# Designing a nanobody against sporulation protein YabP

The target is sporulation protein YabP from Bacillota, possibly a single domain of it.

Target sequence: MEQKKTTGHSLTLCDREKLTLTGVTDVDAFNEEEITVITDFGELTVKGELLHVEALDLECGSMQITGKVTALFYTQHREGGGLFGRLFHG

Starting nanobody, numbered sequentially along the chain: QVQLVETGGGLVQPGGSLRLSCAASGFTDVGLFIGWARQVPGKGLEWVSYITASGYIYYQDSVKGRFTISRDNAKSTVYLQMNSLKPEDTAVYYCATLTLNLALQKISLSWGQGTQVTVSS

Predicted starting complex, target first:
């Protein structure tokens, strides 16, 4: 039996400093200026400064990010392998 | 620290099948992905297939429809079922995983020693 928990996605941003996400299925980019995650509703890109992942549980789809958040936007999911695929096609 | 052990390689005729297994142990970080890459003679290392922690599955175009990846979380084991094998699938196959260490904010790649798959008449 496959255990996929997510049927939705939510985002809560407090003080532009603490970002709580649900429905995260994959992490596609990760550094202090950009974190991109995959959801069933598209790729979410978080732009900022000193971004830090405080908690991550991809099995249940939860993620907590801290830092100075400057932008949040969704794009259509890109084809190809995510972070894993890029590491091996260097 | 994560340890990965691959088994299941061997010699097979074109059109044949093999099933690779990857036993994983020693987890201390958040798992992001686990899957397979291969070192093809005369070419670089290329990814084959992987599973995200949430269970999403990806395949390289050259193996899509022929290879199937699966995971048994209770046994910490990942499988690659390889059907309709071709000589160009000949490679050393590595199990690999990406993990995130939250304290260090560092993503790490770990992989095993590899298992040889040879497709030849």
């Amino acid at each position: 039996m496959e255990q996929k928990k997510t049927t939705g996605h939510s985002l809560t941003l407090c003080d532009r400093e603490k970002l709580t996400l649900t429905g995260v299925t994959d992490v596609d980019a990760f550094n202090e200026e950009e974190i991109t995650v995959i959801t069933d509703f598209g790729e979410l890109t978080v732009k900022g400064e000193l971004l830090h992942v405080e908690a991550l549980d991809l099995e249940c789809g939860s993620m907590q990010i801290t830092g100075k958040v400057t932008a949040l936007f969704y794009t259509q999911h890109r084809e190809g392998g995510g972070l894993f695929g890029r590491l091996f096609h260097g | 620290q994560v340890q990965l052990v691959e088994t299941g390689g061997g010699l097979v005729q074109p059109g044949g099948s093999l099933r690779l297994s990857c036993a994983a142990s020693g987890f201390t970080d958040v798992g992001l992905f686990i899957g397979w890459a291969r070192q093809v003679p005369g070419k670089g290392l290329e990814w084959v297939s992987y599973i995200t922690a949430s269970g999403y599955i990806y395949y390289q175009d050259s193996v899509k429809g022929r290879f199937t990846i699966s995971r048994d979380n209770a046994k910490s084991t990942v499988y690659l079922q390889m059907n309709s094998l071709k000589p160009e699938d000949t490679a050393v196959y590595y199990c690999a995983t990406l993990t995130l260490n939250l304290a260090l904010q560092k993503i790490s790649l770990s992989w095993g020693q590899g298992t040889q798959v040879t497709v030849s008449s």

Nothing here was measured: every structure and outcome is a computed prediction.

## Position 96, CDR1 and CDR2

The binder's Ala96, in CDR3, has no steady contact with the target. With methionine in its place, is predicted binding tightened or loosened?

Result: Seemingly neither. Met96 reaches the target's Phe84 and Phe88, but the binder's Leu102 leaves target Ala55, which may offset any gain. The starting design remains the baseline, the best so far.

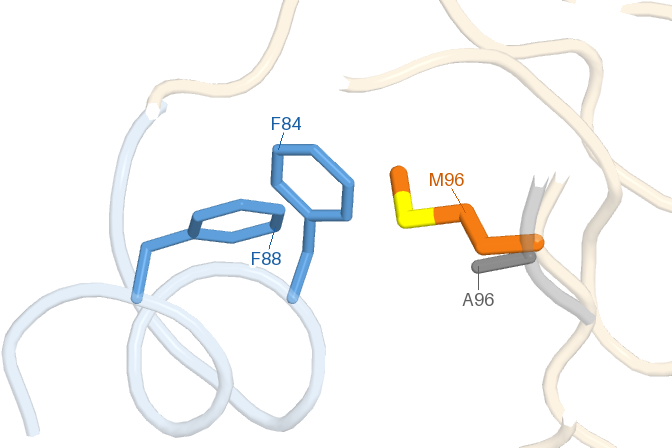
Methionine in place of Ala96 near target Phe84 and Phe88, with the old side chain gray, the new one orange and target residues blue. Here and below, any dashes link polar atoms that lie close in one sampled model; the text counts only contacts that most of the models share.

The binder's Gly31 (CDR1) grazes target Leu58, while its Tyr56 (CDR2) has no steady partner. Does histidine in place of Gly31, with valine in place of Tyr56, improve predicted binding?

Result: No, it is on a par. His31 still only grazes Leu58 and Val56 finds no lasting contact, although the binder's Tyr50 gains a hydrogen bond to the backbone of target Gly81. Neither mutation is kept.

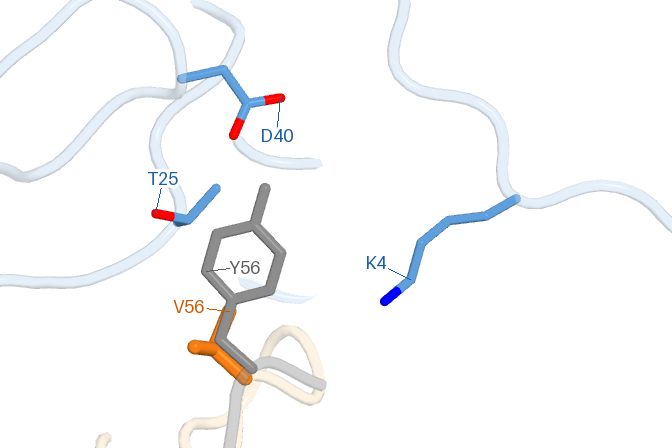
Valine in place of Tyr56, with target Lys4, Thr25 and Asp40.

The binder's Leu32 (CDR1) rests on target Val27, and its Ser54 (CDR2) on target Thr25. Would isoleucine in place of Leu32, with leucine in place of Ser54, be expected to raise or lower binding?

Result: Lower it greatly, most likely. The binder can no longer be placed with confidence, so contacts offer no explanation, and either mutation could be responsible.

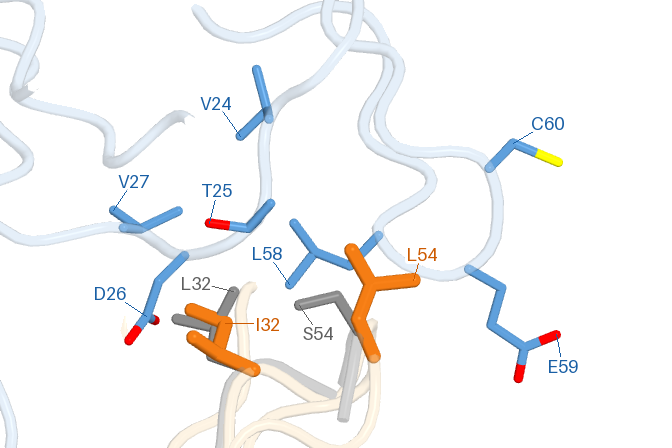
Isoleucine in place of Leu32 and leucine in place of Ser54, with target residues including Thr25, Val27 and Leu58.

The binder's Phe33, in CDR1, lies against target Phe84. With histidine in its place, how does the design compare with the baseline?

Result: It is predicted to bind better. His33 keeps the Phe84 contact and hydrogen-bonds to target Asp26, so a polar ring probably suits this boundary between aromatic and acidic surface. Elsewhere, the binder's Tyr50 bonds to the backbone of target Gly81, while its Leu102 leaves target Ala55 and its Gln105 loses a hydrogen bond to target His52. This design becomes the baseline.

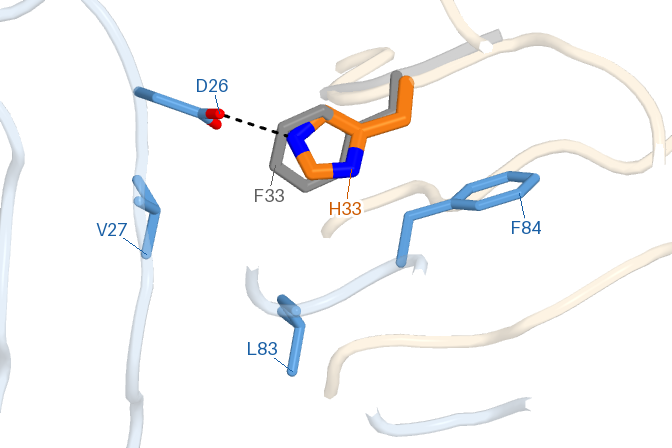
Histidine in place of Phe33, with target Asp26, Val27, Leu83 and Phe84.

The binder's Thr52, in CDR2, also touches target Asp26. With aspartate in its place, is predicted binding tightened or loosened?

Result: Loosened, by the look of it. Asp52 brings a negative charge close to Asp26, and the two probably repel. The binder's Tyr56, which in the current baseline touches target Thr25 and hydrogen-bonds to target Asp40, loses both interactions.

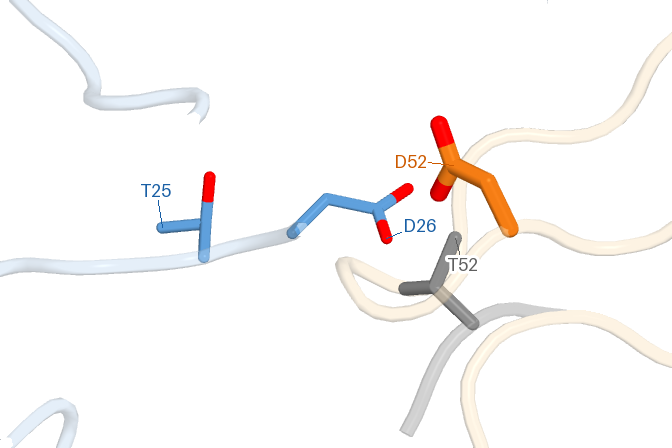
Aspartate in place of Thr52, with target Thr25 and Asp26.

## Along CDR3

The binder's Leu102 sits against Val53, on a target strand. Does phenylalanine in place of Leu102 improve predicted binding?

Result: No, it declines. Phe102 touches target Ala55 and Leu56 as well as Val53, so lost contact is not the explanation. The rigid ring may simply fit less comfortably.

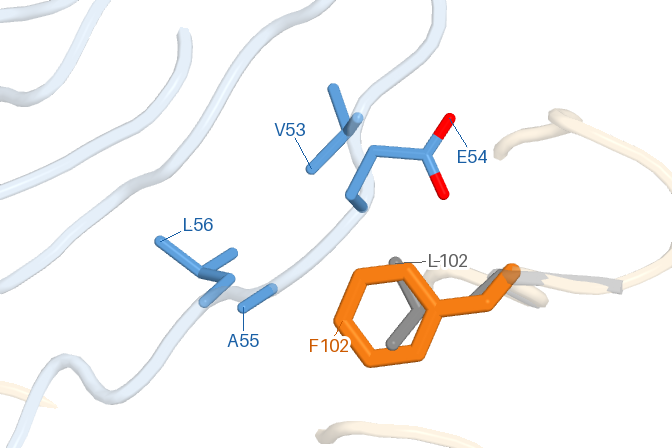
Phenylalanine in place of Leu102, with target Val53 through Leu56.

The binder's Leu100 lies on target Phe30, and its Leu102 on target Val53. Would phenylalanine in place of Leu100, with isoleucine in place of Leu102, be expected to raise or lower binding?

Result: Neither, most likely. Phe100 spans Phe30 and Val53, Ile102 shifts to target Ala55, and the binder's Ile107 leaves Phe30. Hydrophobic contact seems merely redistributed, and the baseline stays.

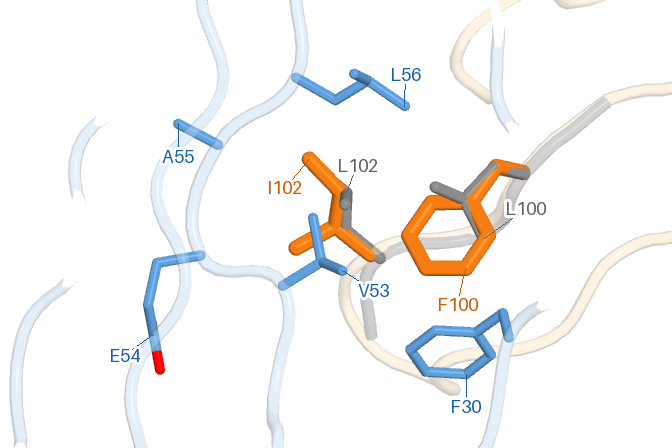
Phenylalanine in place of Leu100 and isoleucine in place of Leu102, with target Phe30 and Val53 through Leu56.

The binder's Gln105 nestles against target Phe30, His52 and Val53, hydrogen-bonding to the Val53 backbone. With tyrosine in its place, how does the design compare with the baseline?

Result: It is predicted to bind far worse, with no reliable placement on the target. A bulky ring plausibly cannot reproduce the bond that glutamine's slender amide makes to the strand.

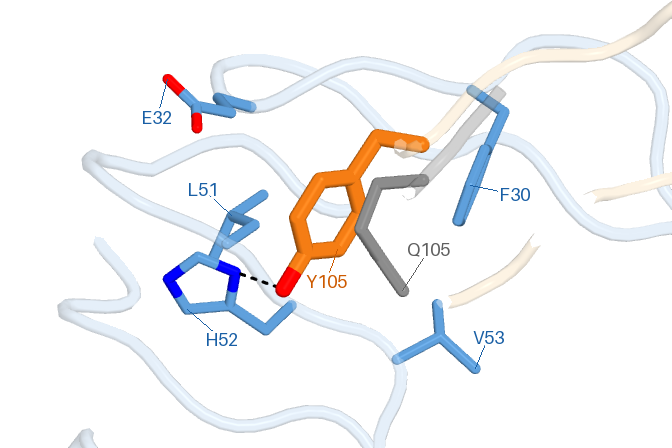
Tyrosine in place of Gln105, with target residues including Phe30, His52 and Val53.

The binder's Lys106 only brushes target Phe30, and its Leu109 contacts target Phe88. With arginine in place of Lys106 and lysine in place of Leu109, is predicted binding tightened or loosened?

Result: Tightened, by the look of it. Arg106 remains peripheral, while Lys109 lies along target Leu87 and Phe88 and hydrogen-bonds to the Leu87 backbone. The binder's Leu45 also gains a backbone-to-backbone bond with target Gly90, and its Leu98 replaces its Ala37 and Trp47 against Phe88. Lysine's greasy stem and polar tip may suit this helix end, but the mutations' effects cannot be separated. Both enter the baseline.

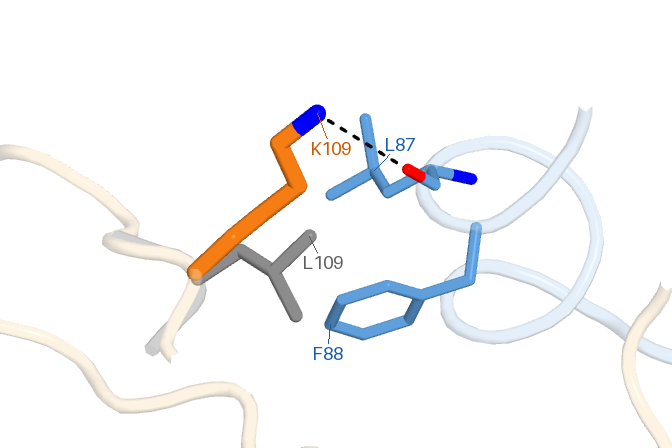
Lysine in place of Leu109, with target Leu87 and Phe88.

## Around CDR1 and CDR2

The binder's Val30, in CDR1, leans on target Leu56. Does threonine in place of Val30 improve predicted binding?

Result: No, it is on a par. The similarly shaped but more polar Thr30 hardly reaches Leu56, suggesting that this contact contributes little. Valine stays.

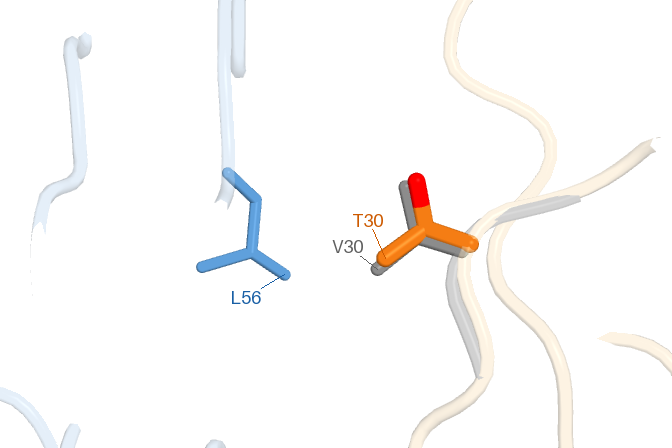
Threonine in place of Val30, with target Leu56.

The binder's Thr52 still rests against target Asp26. Would asparagine in its place be expected to raise or lower binding?

Result: Raise it, most likely. Asn52 hydrogen-bonds to Asp26, although the binder's Ser54 loses a bond to the backbone of target Leu58. Asparagine resembles aspartate in shape but is neutral and donates hydrogen bonds, which probably explains their opposite outcomes. This design becomes the baseline.

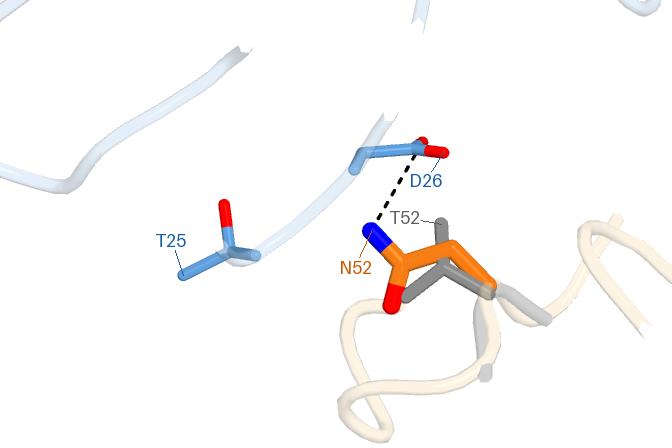
Asparagine in place of Thr52, with target Thr25 and Asp26.

The binder's His33 touches target Phe84 and hydrogen-bonds to target Asp26. With tyrosine in its place, how does the design compare with the baseline?

Result: It is predicted to bind far worse. Tyr33 keeps those interactions, reaches target Leu83 and bonds to the backbone of target Val27, while the binder's Trp47 leaves target Gly80. These contacts hardly explain the drop. Since histidine also outdoes phenylalanine, a smaller ring may fit best.

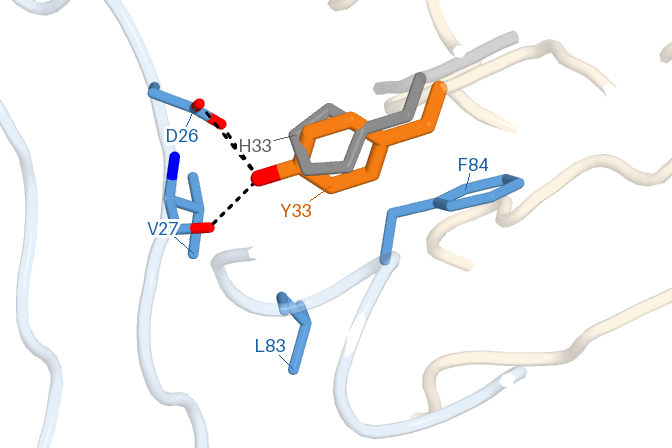
Tyrosine in place of His33, with target Asp26, Val27, Leu83 and Phe84.

The binder's Ser54 touches target Thr25 and hydrogen-bonds to its backbone. With glycine in place of Ser54, is predicted binding tightened or loosened?

Result: Loosened, by the look of it. Gly54 only skims target Lys4 and Leu58. The binder's Asn52 picks up a bond to the Thr25 backbone, but that apparently cannot make up for losing serine and perhaps making the loop floppier.

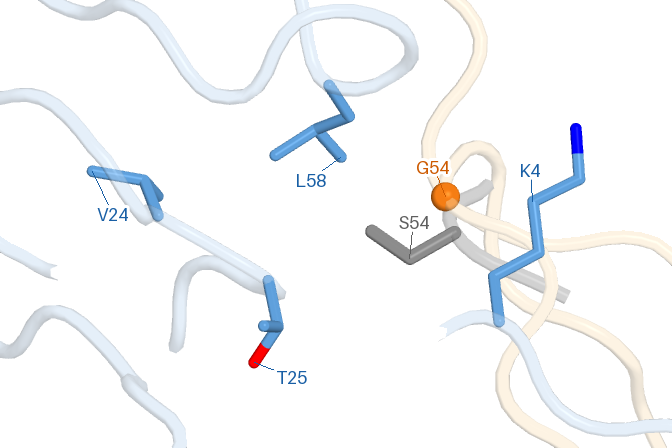
Glycine in place of Ser54, with target Lys4, Val24, Thr25 and Leu58.

The binder's Ala53, in CDR2, meets target Leu58. Does threonine in place of Ala53 improve predicted binding?

Result: No, it is on a par. Thr53 keeps that contact and the binder's Ser54 regains its bond to the Leu58 backbone. There seems to be room for a slightly larger residue but little reward, so alanine stays.

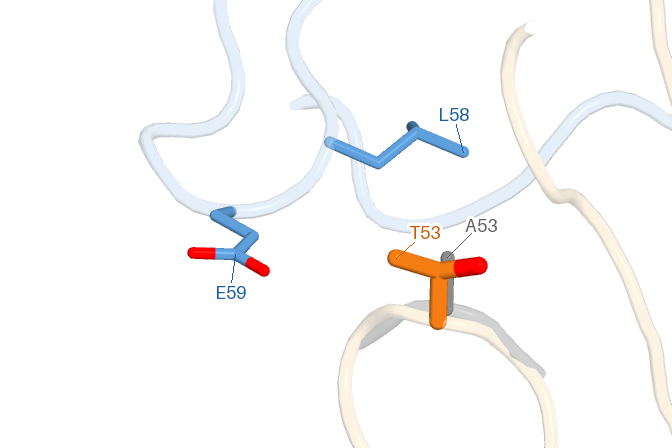
Threonine in place of Ala53, with target Leu58 and Glu59.

## The base of CDR3

In the current baseline, the binder's Ala96 touches target Phe84 and Phe88. Would serine in its place be expected to raise or lower binding?

Result: Lower it greatly, most likely. Ser96 retains only Phe84, the binder's Leu98 also leaves Phe88, and its Leu45 loses the bond to target Gly90. Methionine was tolerated in the starting design, so the trouble is probably a polar hydroxyl among aromatic rings, rather than size.

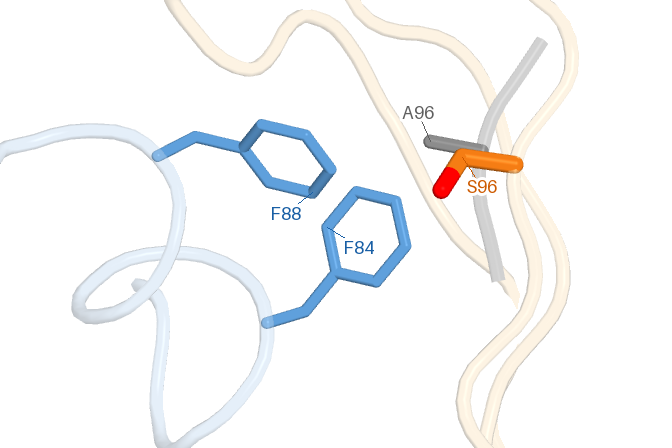
Serine in place of Ala96, with target Phe84 and Phe88.

The binder's Leu98 is surrounded by target Leu83, Phe84, Leu87 and Phe88. With tryptophan in its place, how does the design compare with the baseline?

Result: It is predicted to bind far worse. Trp98 holds the leucines but loses the phenylalanines, and the bond between binder Leu45 and target Gly90 disappears. The large ring probably pushes this helical segment out of position.

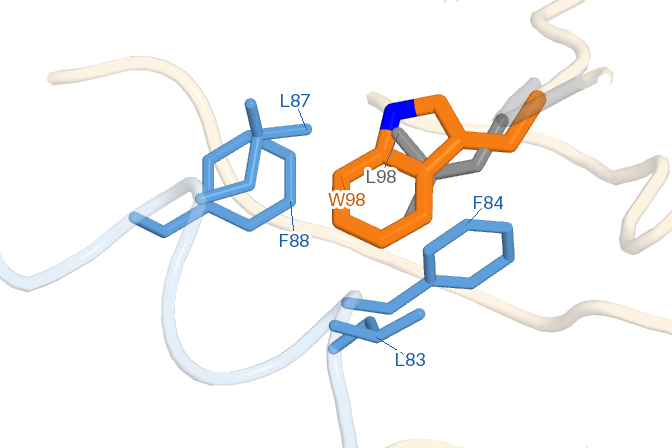
Tryptophan in place of Leu98, with target Leu83, Phe84, Leu87 and Phe88.

With glycine in place of Leu98, amid that same hydrophobic cluster, is predicted binding tightened or loosened?

Result: Sharply loosened, by the look of it. Gly98 makes no steady contact, and the bond to target Gly90 is again lost. The binder's Trp47 shifts onto target Leu87 and Phe88, apparently without compensating. Together with tryptophan, this suggests a pocket sized for leucine.

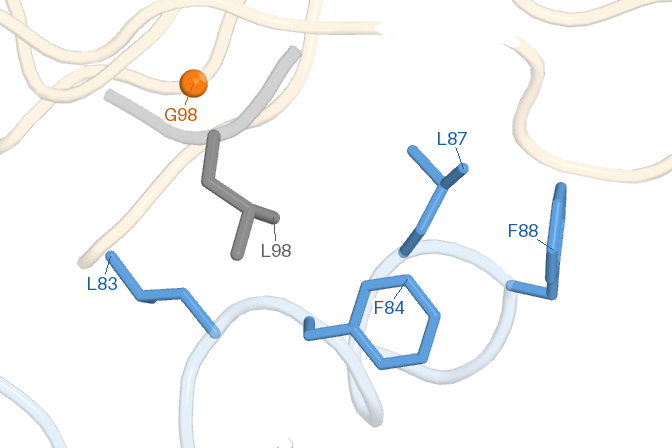
Glycine in place of Leu98, with target Leu83, Phe84, Leu87 and Phe88.

## What YabP wants from a binder

The best design carries histidine in place of Phe33, asparagine in place of Thr52, arginine in place of Lys106 and lysine in place of Leu109. It is predicted to bind far better than the start, with a confidently modelled interface.

Final sequence: QVQLVETGGGLVQPGGSLRLSCAASGFTDVGLHIGWARQVPGKGLEWVSYINASGYIYYQDSVKGRFTISRDNAKSTVYLQMNSLKPEDTAVYYCATLTLNLALQRISKSWGQGTQVTVSS

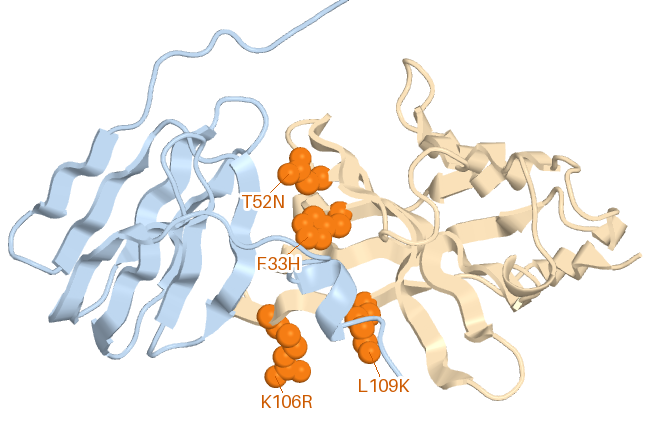
The final complex, with the target pale blue, the binder pale orange and the side chains that differ from the start as orange spheres.

Against the target's Leu83, Phe84, Leu87 and Phe88, the predictions favor well-fitted nonpolar side chains: the binder's Leu98 and Ala96, flanked by its Leu45, Trp47, Tyr50 and Trp111. They also favor Lys109 at the edge of this patch, though only as tested together with Arg106.

Near target Asp26, they favor compact hydrogen-bond donors, the binder's His33 and Asn52, with its Ser54 bonding to the target's Thr25 backbone. Around target Phe30 and Val53, they favor keeping the binder's Gln105 amide and hydrophobic residues at 100 and 102.

The predictions argue against an acid at binder position 52, serine at 96, glycine at 54 or 98, and large rings such as Tyr33, Trp98, Phe102 and Tyr105. In these models, matching size and polarity matters more than touching additional target residues.